Interviewer: The target is a carbonate dehydratase, or possibly one domain of it: MIRKNPTGDLPVIAESAYIDHTAIICGKVVIGENVFVGPYAVIRADEVDDTGSMQPITIGCNSNIQDGVVIHSKSGAAVTIGEFSSIAHRSIVHGPCVVGDRVFIGFNSVLFNCVVGNGSVVRHNSVVDGRDLPENFYVPSTTRIGPLTDLSQFPPVSISASEFSEDVAHTNIDLVKGYKALQNEF

The starting binder is a nanobody: QVQLVESGGGLVQAGGSLRLSCAVSGRTDEVRAVGWFRQAPGKEREFVAGINLSLGNTYVADSAKGRFTISRDNAKNSVYLQMDSLKPEDTALYYCAASRELLMDLSGPESKYDYWGQGTQVTVSS

Backbone model:
Amino acid sequence: MIRKNPTGDLPVIAESAYIDHTAIICGKVVIGENVFVGPYAVIRADEVDDTGSMQPITIGCNSNIQDGVVIHSKSGAAVTIGEFSSIAHRSIVHGPCVVGDRVFIGFNSVLFNCVVGNGSVVRHNSVVDGRDLPENFYVPSTTRIGPLTDLSQFPPVSISASEFSEDVAHTNIDLVKGYKALQNEF
Amino acid sequence: QVQLVESGGGLVQAGGSLRLSCAVSGRTDEVRAVGWFRQAPGKEREFVAGINLSLGNTYVADSAKGRFTISRDNAKNSVYLQMDSLKPEDTALYYCAASRELLMDLSGPESKYDYWGQGTQVTVSS
């Protein structure tokens, strides 16, 4: 379902993107080319700042928002997700938040008030809250990263982790093509 | 729990330069963005320049673009406003302000800035 927010903003969605019919896209949302939005995903931009303004939720080309993902923001703050990035099953991305290019956010993970640098891999069931991650940063599963977390103790992104991230991104681009072809048969 | 102290104000002749400093203390880990605002007599407070501390990106208001530069020194927990080619119109009380959140629009409403300093006076004479 694609709908306006109370201030009358309607999502702007590239024609080549695939939006599952069960997904909810509401308000000031911009979705780029070849983006996959899976079943029961919620992308909702409807909160304004004190002046009545809001910045968009923006999803870059070739990225994927997997099933059950929630993307929302407060007080008009932006969410930006770059290109070739994957937000995996049941994760929450809550603005203000910047996710770079070629990032993998693992299952059931939470991002808030943070920057995740390009090429980073955040493994499953992890929380990044109030802390910025540099490029090519690796967060193991079940990790809490907050404002005071010592980032020097984390292992580097391995080649296998980067390859996995790239494989997920490209698999979902292929799914966009497949689902778009199926839509043409209905 | 975050304190901001401005310094470096004073009297300067038109065409001159000043460097304002904002010292951040207390829970400095909570500060994600810093902005400079100014208020001239009889006017509303207005945004001058801002910086996201981790990202390093900056924004300078049109009235100061090309003349003012904002920068940071993480080792000193300080943010600086370098003001060059000063004009009498720049005369104002200058405030440093800090946000607990990333600001995609640094010039956004004042309510996005959680902590405020007392201000430092800049007076530019003809």

Where do they meet?

Designer: On a patch of target strands and loops, where P96, V98 and V115 offer nonpolar surface and D50, K74, N113 and D132 offer polar partners. The nanobody's binding loops reach it, with R32 in CDR1, S54 and L55 in CDR2, and a stretch of CDR3 from R100 to K112. Numbering is sequential along each chain, with no antibody scheme. None of these binders has been made or tested; structures and outcomes alike are computed.

Interviewer: I'm thinking about L102F for the binder. Worth it?

Designer: Probably not; binding is predicted to fall sharply. In CDR3, L102 rests against the target's V115 and hydrogen-bonds through its backbone to N113. The mutant has no reliable bound structure. Phenylalanine is also hydrophobic, so I suspect its larger, rigid ring fits poorly.

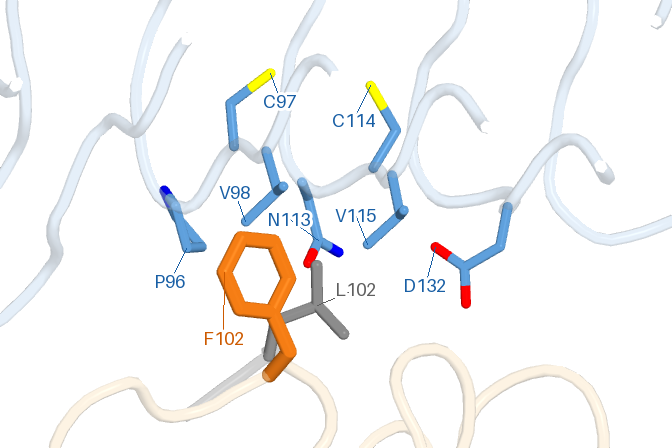
Binder mutation L102F near target P96, N113 and V115, with the old side chain gray, the new one orange and target residues blue. Here and below, any dashes link polar atoms that lie close in one sampled model; the text counts only contacts that most of the models share.

Interviewer: Is D105N+S111Y something I'd regret ordering, binding-wise?

Designer: Probably; predicted binding gets much worse. Both sit in CDR3, where D105 grazes the target's Q55 and S111 hydrogen-bonds to its D50. The mutant finds no convincing placement. Tyrosine may be too long to replace serine there, but the mutations aren't separated.

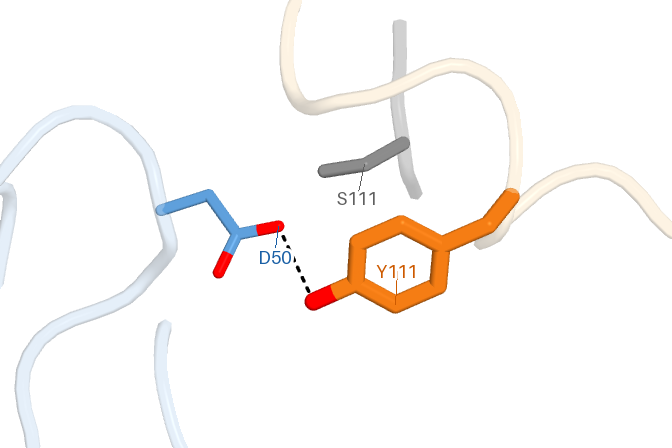
Binder mutation S111Y beside target D50.

Interviewer: If E30L+N52S were made, would you call the result a stronger or weaker binder?

Designer: Stronger, by prediction. Neither original residue holds a steady target contact. Now L30 in CDR1 brushes the target's P147, while S52 in CDR2 still has no lasting partner. The binder's L55 shifts from target V115 to V98, its D29 stops packing on L148, and its S54 keeps only the hydrogen bond to D132. These changes don't clearly explain the gain. Both mutations enter the parent sequence, the best so far.

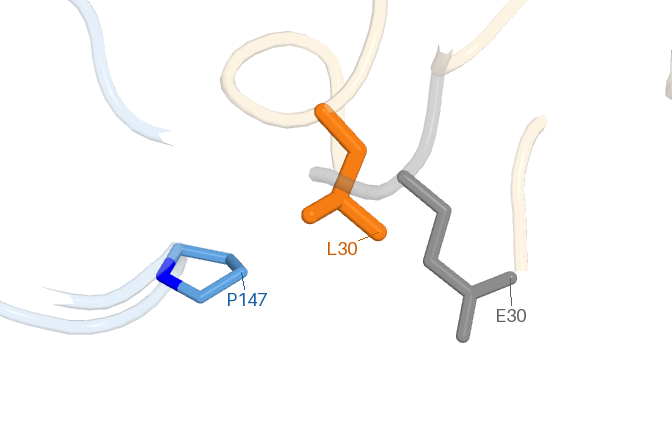
Binder mutation E30L beside target P147.

Interviewer: Does R32S+L102P improve complementarity at the interface?

Designer: No, modelled binding worsens greatly, leaving no dependable pose. The parent's R32 hydrogen-bonds to the target's N113 backbone and forms a salt bridge with D132; serine lacks that reach and charge. The parent's L102 lies against target P96, C97, C114 and V115, and proline would constrain its backbone and remove an amide hydrogen. Either could be responsible.

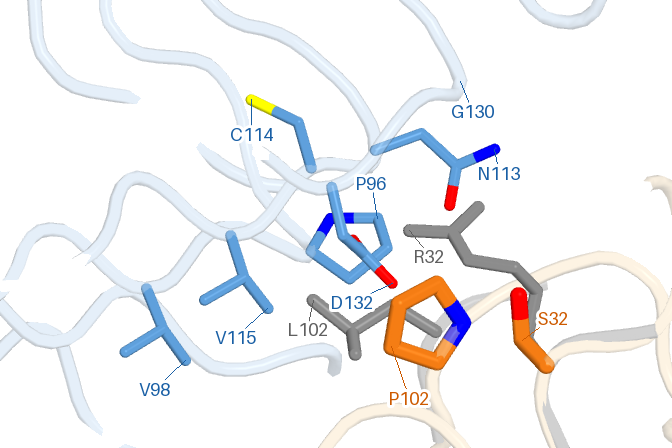
Binder mutations R32S+L102P laid onto the parent's pose, near target N113, V115 and D132.

Interviewer: Compare E101Q+L102M with the parent sequence: which binds more tightly?

Designer: The parent is predicted to, by far. Glutamine removes the charge behind E101's salt bridge to the target's K74, while methionine replaces branched leucine with a more flexible chain. With no trustworthy pose for the mutant, I can't divide the blame.

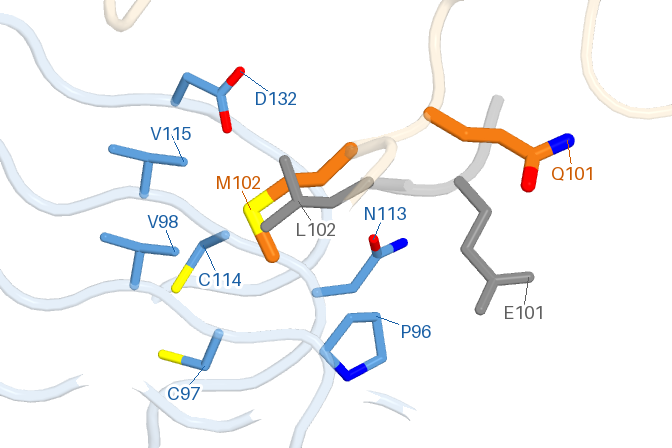
Binder mutations E101Q+L102M near target P96, N113 and V115.

Interviewer: Would S54T+L55F be worth making?

Designer: Probably not; a steep drop in binding is predicted. In CDR2, S54 hydrogen-bonds to the target's D132 and L55 leans on its V98. Both replacements keep the general chemistry but add bulk, so crowding might explain why the mutant has no settled placement.

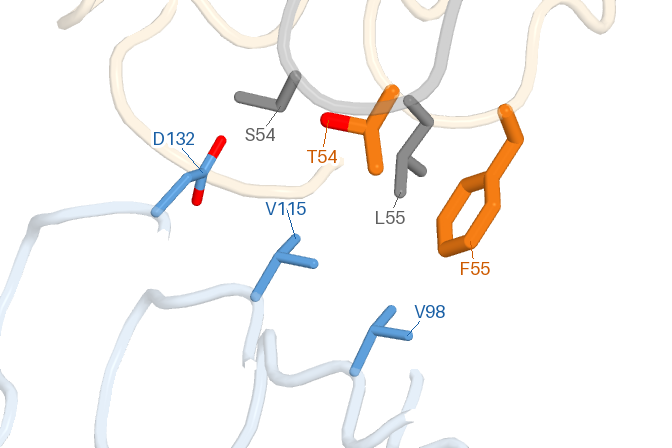
Binder mutations S54T+L55F near target V98, V115 and D132.

Interviewer: Would I regret ordering D29L+L102Q?

Designer: Probably; binding is expected to be far weaker, and no reliable complex emerges. The binder's D29 only skims target P147, whereas L102 is well packed. Putting a polar amide against that largely nonpolar patch seems the likelier problem, though it isn't isolated.

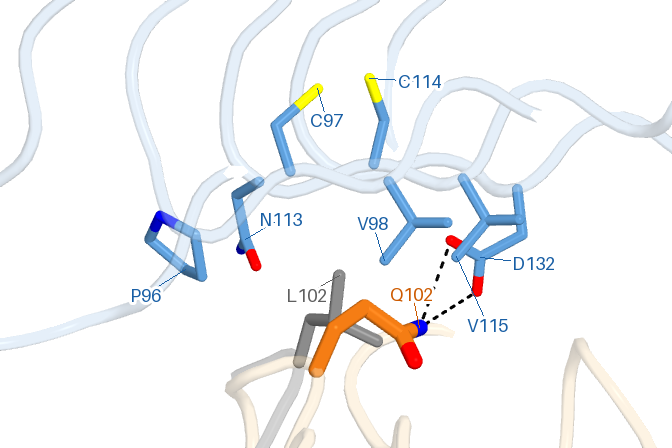
Binder mutation L102Q near target P96, C97, C114 and V115.

Interviewer: Would S54D+D105G make a stronger or weaker binder?

Designer: Much weaker, in the prediction, with no credible pose. Aspartate replaces a hydroxyl bonded to the target's D132 with a like charge, which could repel it. Glycine removes the side chain that grazes target Q55 and may also loosen CDR3.

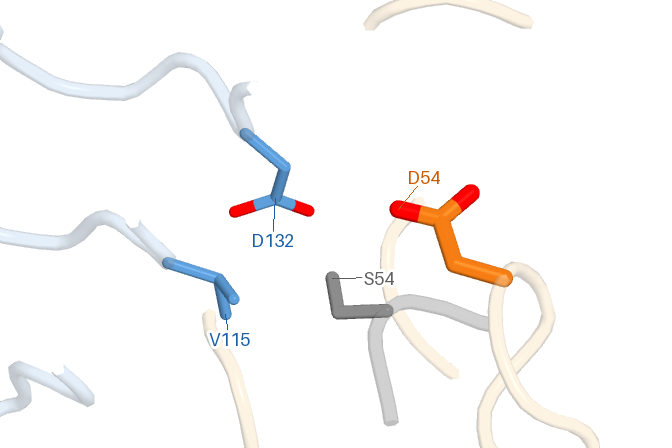
Binder mutation S54D laid onto the parent's pose, near target V115 and D132.

Interviewer: Does E101K+M104Q improve the fit to the target?

Designer: No, predicted binding worsens. K101 loses the salt bridge to target K74 and finds no steady substitute. In CDR3, M104 spreads across the target's A78, P96, C97 and V98; Q104 keeps only A78, adding a hydrogen bond to its backbone. The binder's L102 also loses its N113 bond and C114 packing. The new polar contact apparently can't cover those losses.

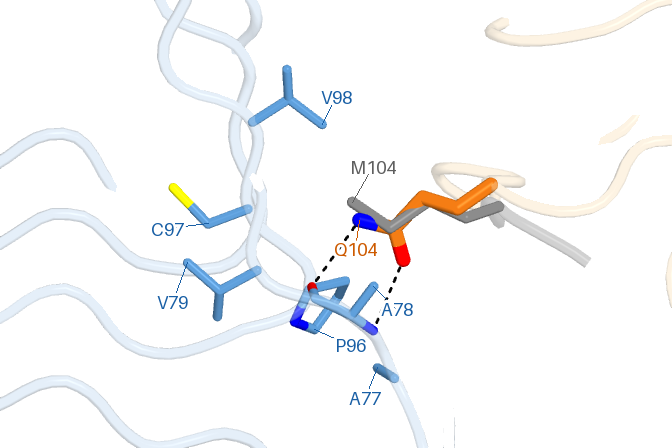
Binder mutation M104Q near target A78, P96, C97 and V98.

Interviewer: Which binds more tightly, L55M+L102G or the parent sequence?

Designer: The parent, by a wide predicted margin. Methionine might preserve L55's contact with target V98, but glycine leaves no side chain to cover the target's P96, C97, C114 and V115. That is my main suspect, although the mutant gives no firm structure to check.

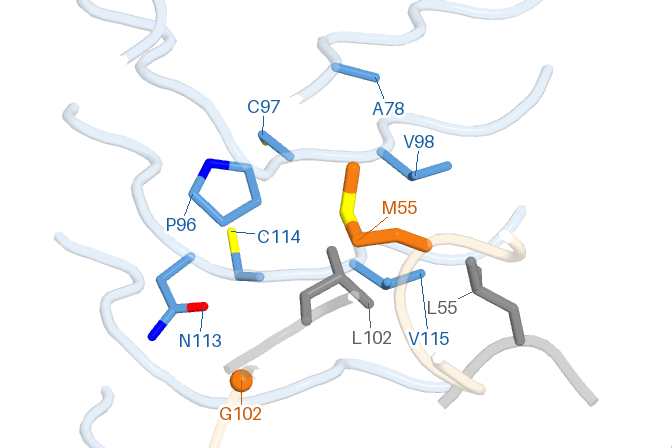
Binder mutations L55M+L102G near target P96, V98 and V115.

Interviewer: I'm considering L55N+L102F. Worth it?

Designer: Probably not; binding is predicted to fall a long way, without a dependable pose. Asparagine puts a polar group where leucine meets the target's V98. But L102F alone has a similar effect on the starting binder, so this says little about position 55.

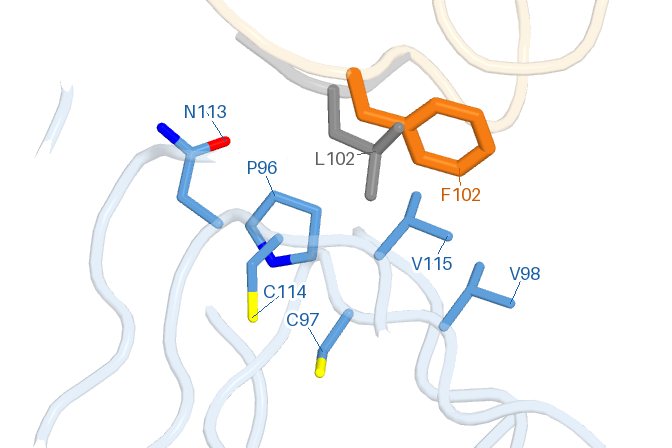
Binder mutation L102F laid onto the parent's pose, near target P96, N113 and V115.

Interviewer: Is D29P an order I'd regret?

Designer: No, it improves predicted binding. Where D29 skims the target's P147, proline lightly touches R131, P147 and L148. The binder's R27 and L30 also come to rest against L148. Proline restricts the backbone, so it may hold CDR1 in a helpful shape. D29P joins the parent sequence.

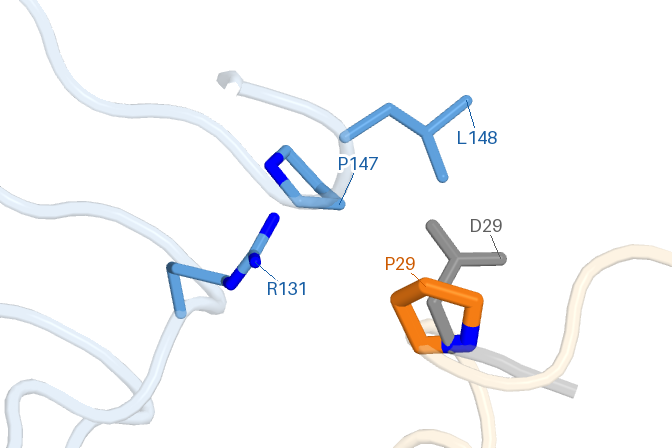
Binder mutation D29P near target R131, P147 and L148.

Interviewer: With N57S+E101Y, would you call the binder stronger or weaker?

Designer: Stronger, as modelled. Position 57 in CDR2 has no steady target contact before or after. At 101, glutamate pairs with target K74 and touches P96; tyrosine gives up the salt bridge and lies against P96, F112 and N113. The binder's R27 and L30 lose L148, and its L55 loses V98. Broader packing at 101 plausibly outweighs all that, though N57S may contribute. Both are carried forward.

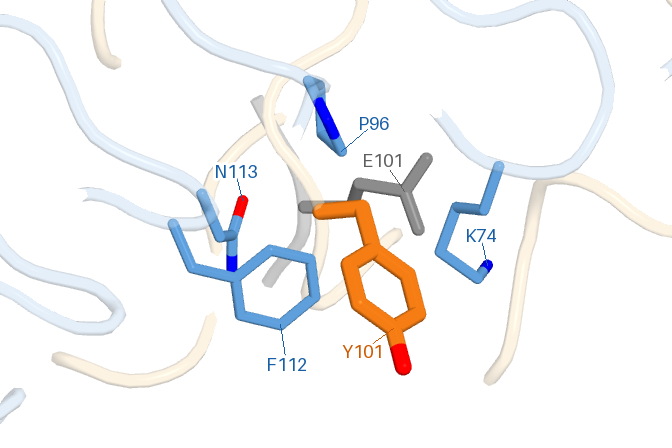
Binder mutation E101Y near target K74, P96, F112 and N113.

Interviewer: Does S111L improve complementarity?

Designer: No, computed binding worsens. Serine's hydroxyl hydrogen-bonds to the target's D50, while leucine can only press against it. A nonpolar side chain is probably a poor partner for that carboxylate.

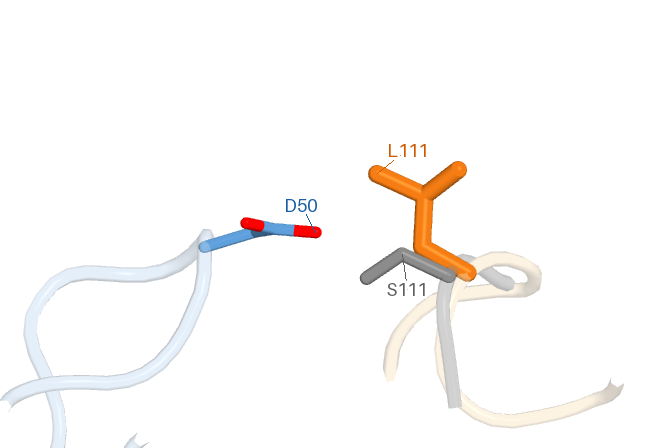
Binder mutation S111L beside target D50.

Interviewer: Compare Y101M with the parent sequence: which holds the target more tightly?

Designer: Neither; they look equivalent in the predictions. Methionine covers the same target residues as tyrosine: P96, F112 and N113. This suggests that packing matters here more than a ring or hydroxyl does. The parent keeps Y101.

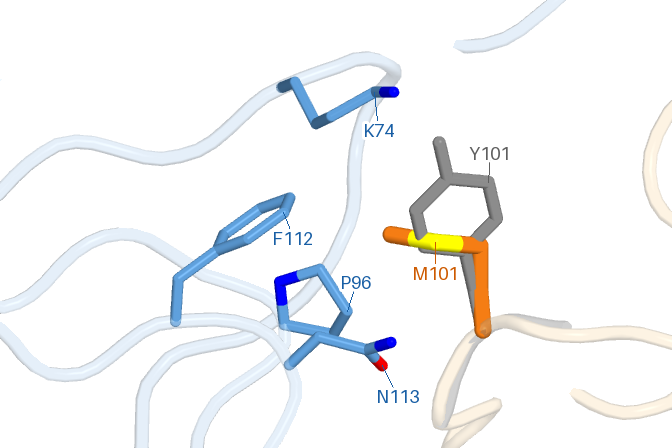
Binder mutation Y101M near target K74, P96, F112 and N113.

Interviewer: How about S111T? Worth it?

Designer: Not for binding; no real change is expected. Threonine keeps the hydrogen bond to target D50 and adds some packing against it. Set beside leucine, that points to the hydroxyl as the useful feature. The parent keeps S111.

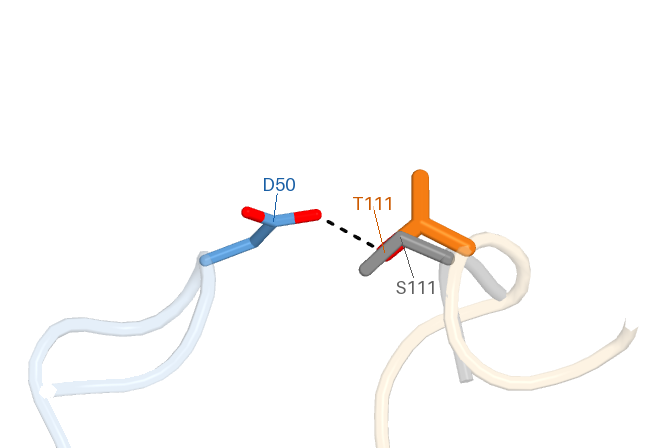
Binder mutation S111T beside target D50.

Interviewer: Would I regret ordering R32L+K112D?

Designer: Probably; predicted binding gets far worse, and the pose becomes unreliable. Leucine can make neither R32's hydrogen bonds to target N113 nor its salt bridge to D132. The binder's K112 only brushes target D49, but aspartate would bring a like charge near it. Both changes could hurt.

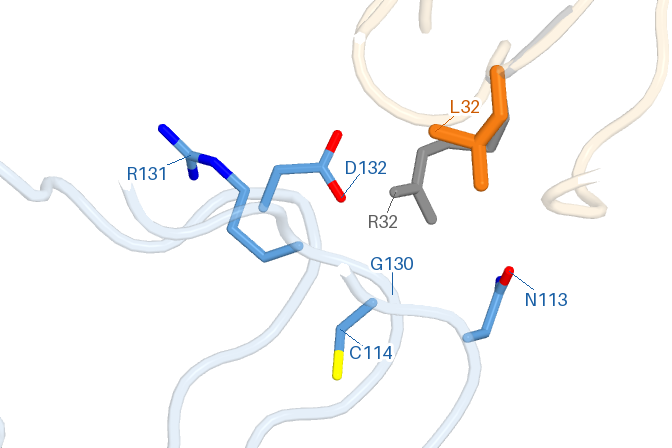
Binder mutation R32L laid onto the parent's pose, near target N113, R131 and D132.

Interviewer: Which design comes out best overall?

Designer: The one carrying D29P+E30L+N52S+N57S+E101Y: QVQLVESGGGLVQAGGSLRLSCAVSGRTPLVRAVGWFRQAPGKEREFVAGISLSLGSTYVADSAKGRFTISRDNAKNSVYLQMDSLKPEDTALYYCAASRYLLMDLSGPESKYDYWGQGTQVTVSS

It is predicted to bind far better than the starting nanobody, though confidence in its modelled interface is only moderate.

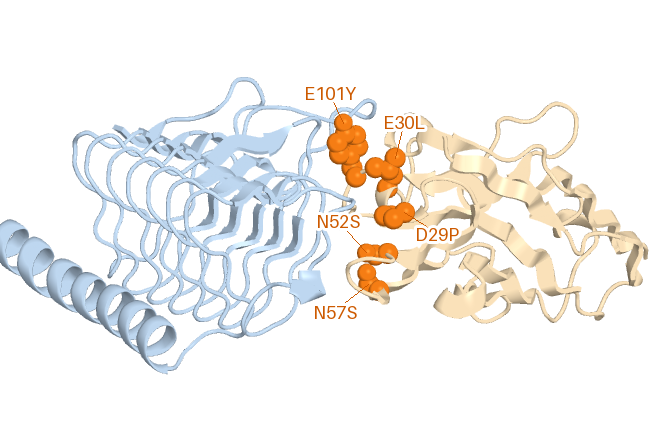
The whole final complex, with the target pale blue, the binder pale orange and side chains that differ from the start as orange spheres.

Interviewer: So what does this target want from a binder?

Designer: The predictions favor nonpolar packing from CDR3: leucine at 102 against the target's P96, C97 and V115, methionine at 104 against A78, P96 and V98, and tyrosine or methionine at 101 against P96, F112 and N113. The salt bridge to target K74 appears dispensable when that packing replaces it. In CDR1, they favor P29 near target L148, and L30 near P147, though L30 only appears as part of a paired change.

Around that packing, they favor keeping the polar contacts: the backbones of binder R100 and L102 bonded to target N113, arginine at 32 reaching N113 and D132, serine at 54 for D132, and serine or threonine at 111 for D50.

They argue against phenylalanine at 102 and leucine at 111, each examined alone. Other replacements at 102, loss of R32, added bulk at 54 and 55, polar side chains at 104, and acids facing the target's aspartates also look risky, but that evidence comes from paired mutations.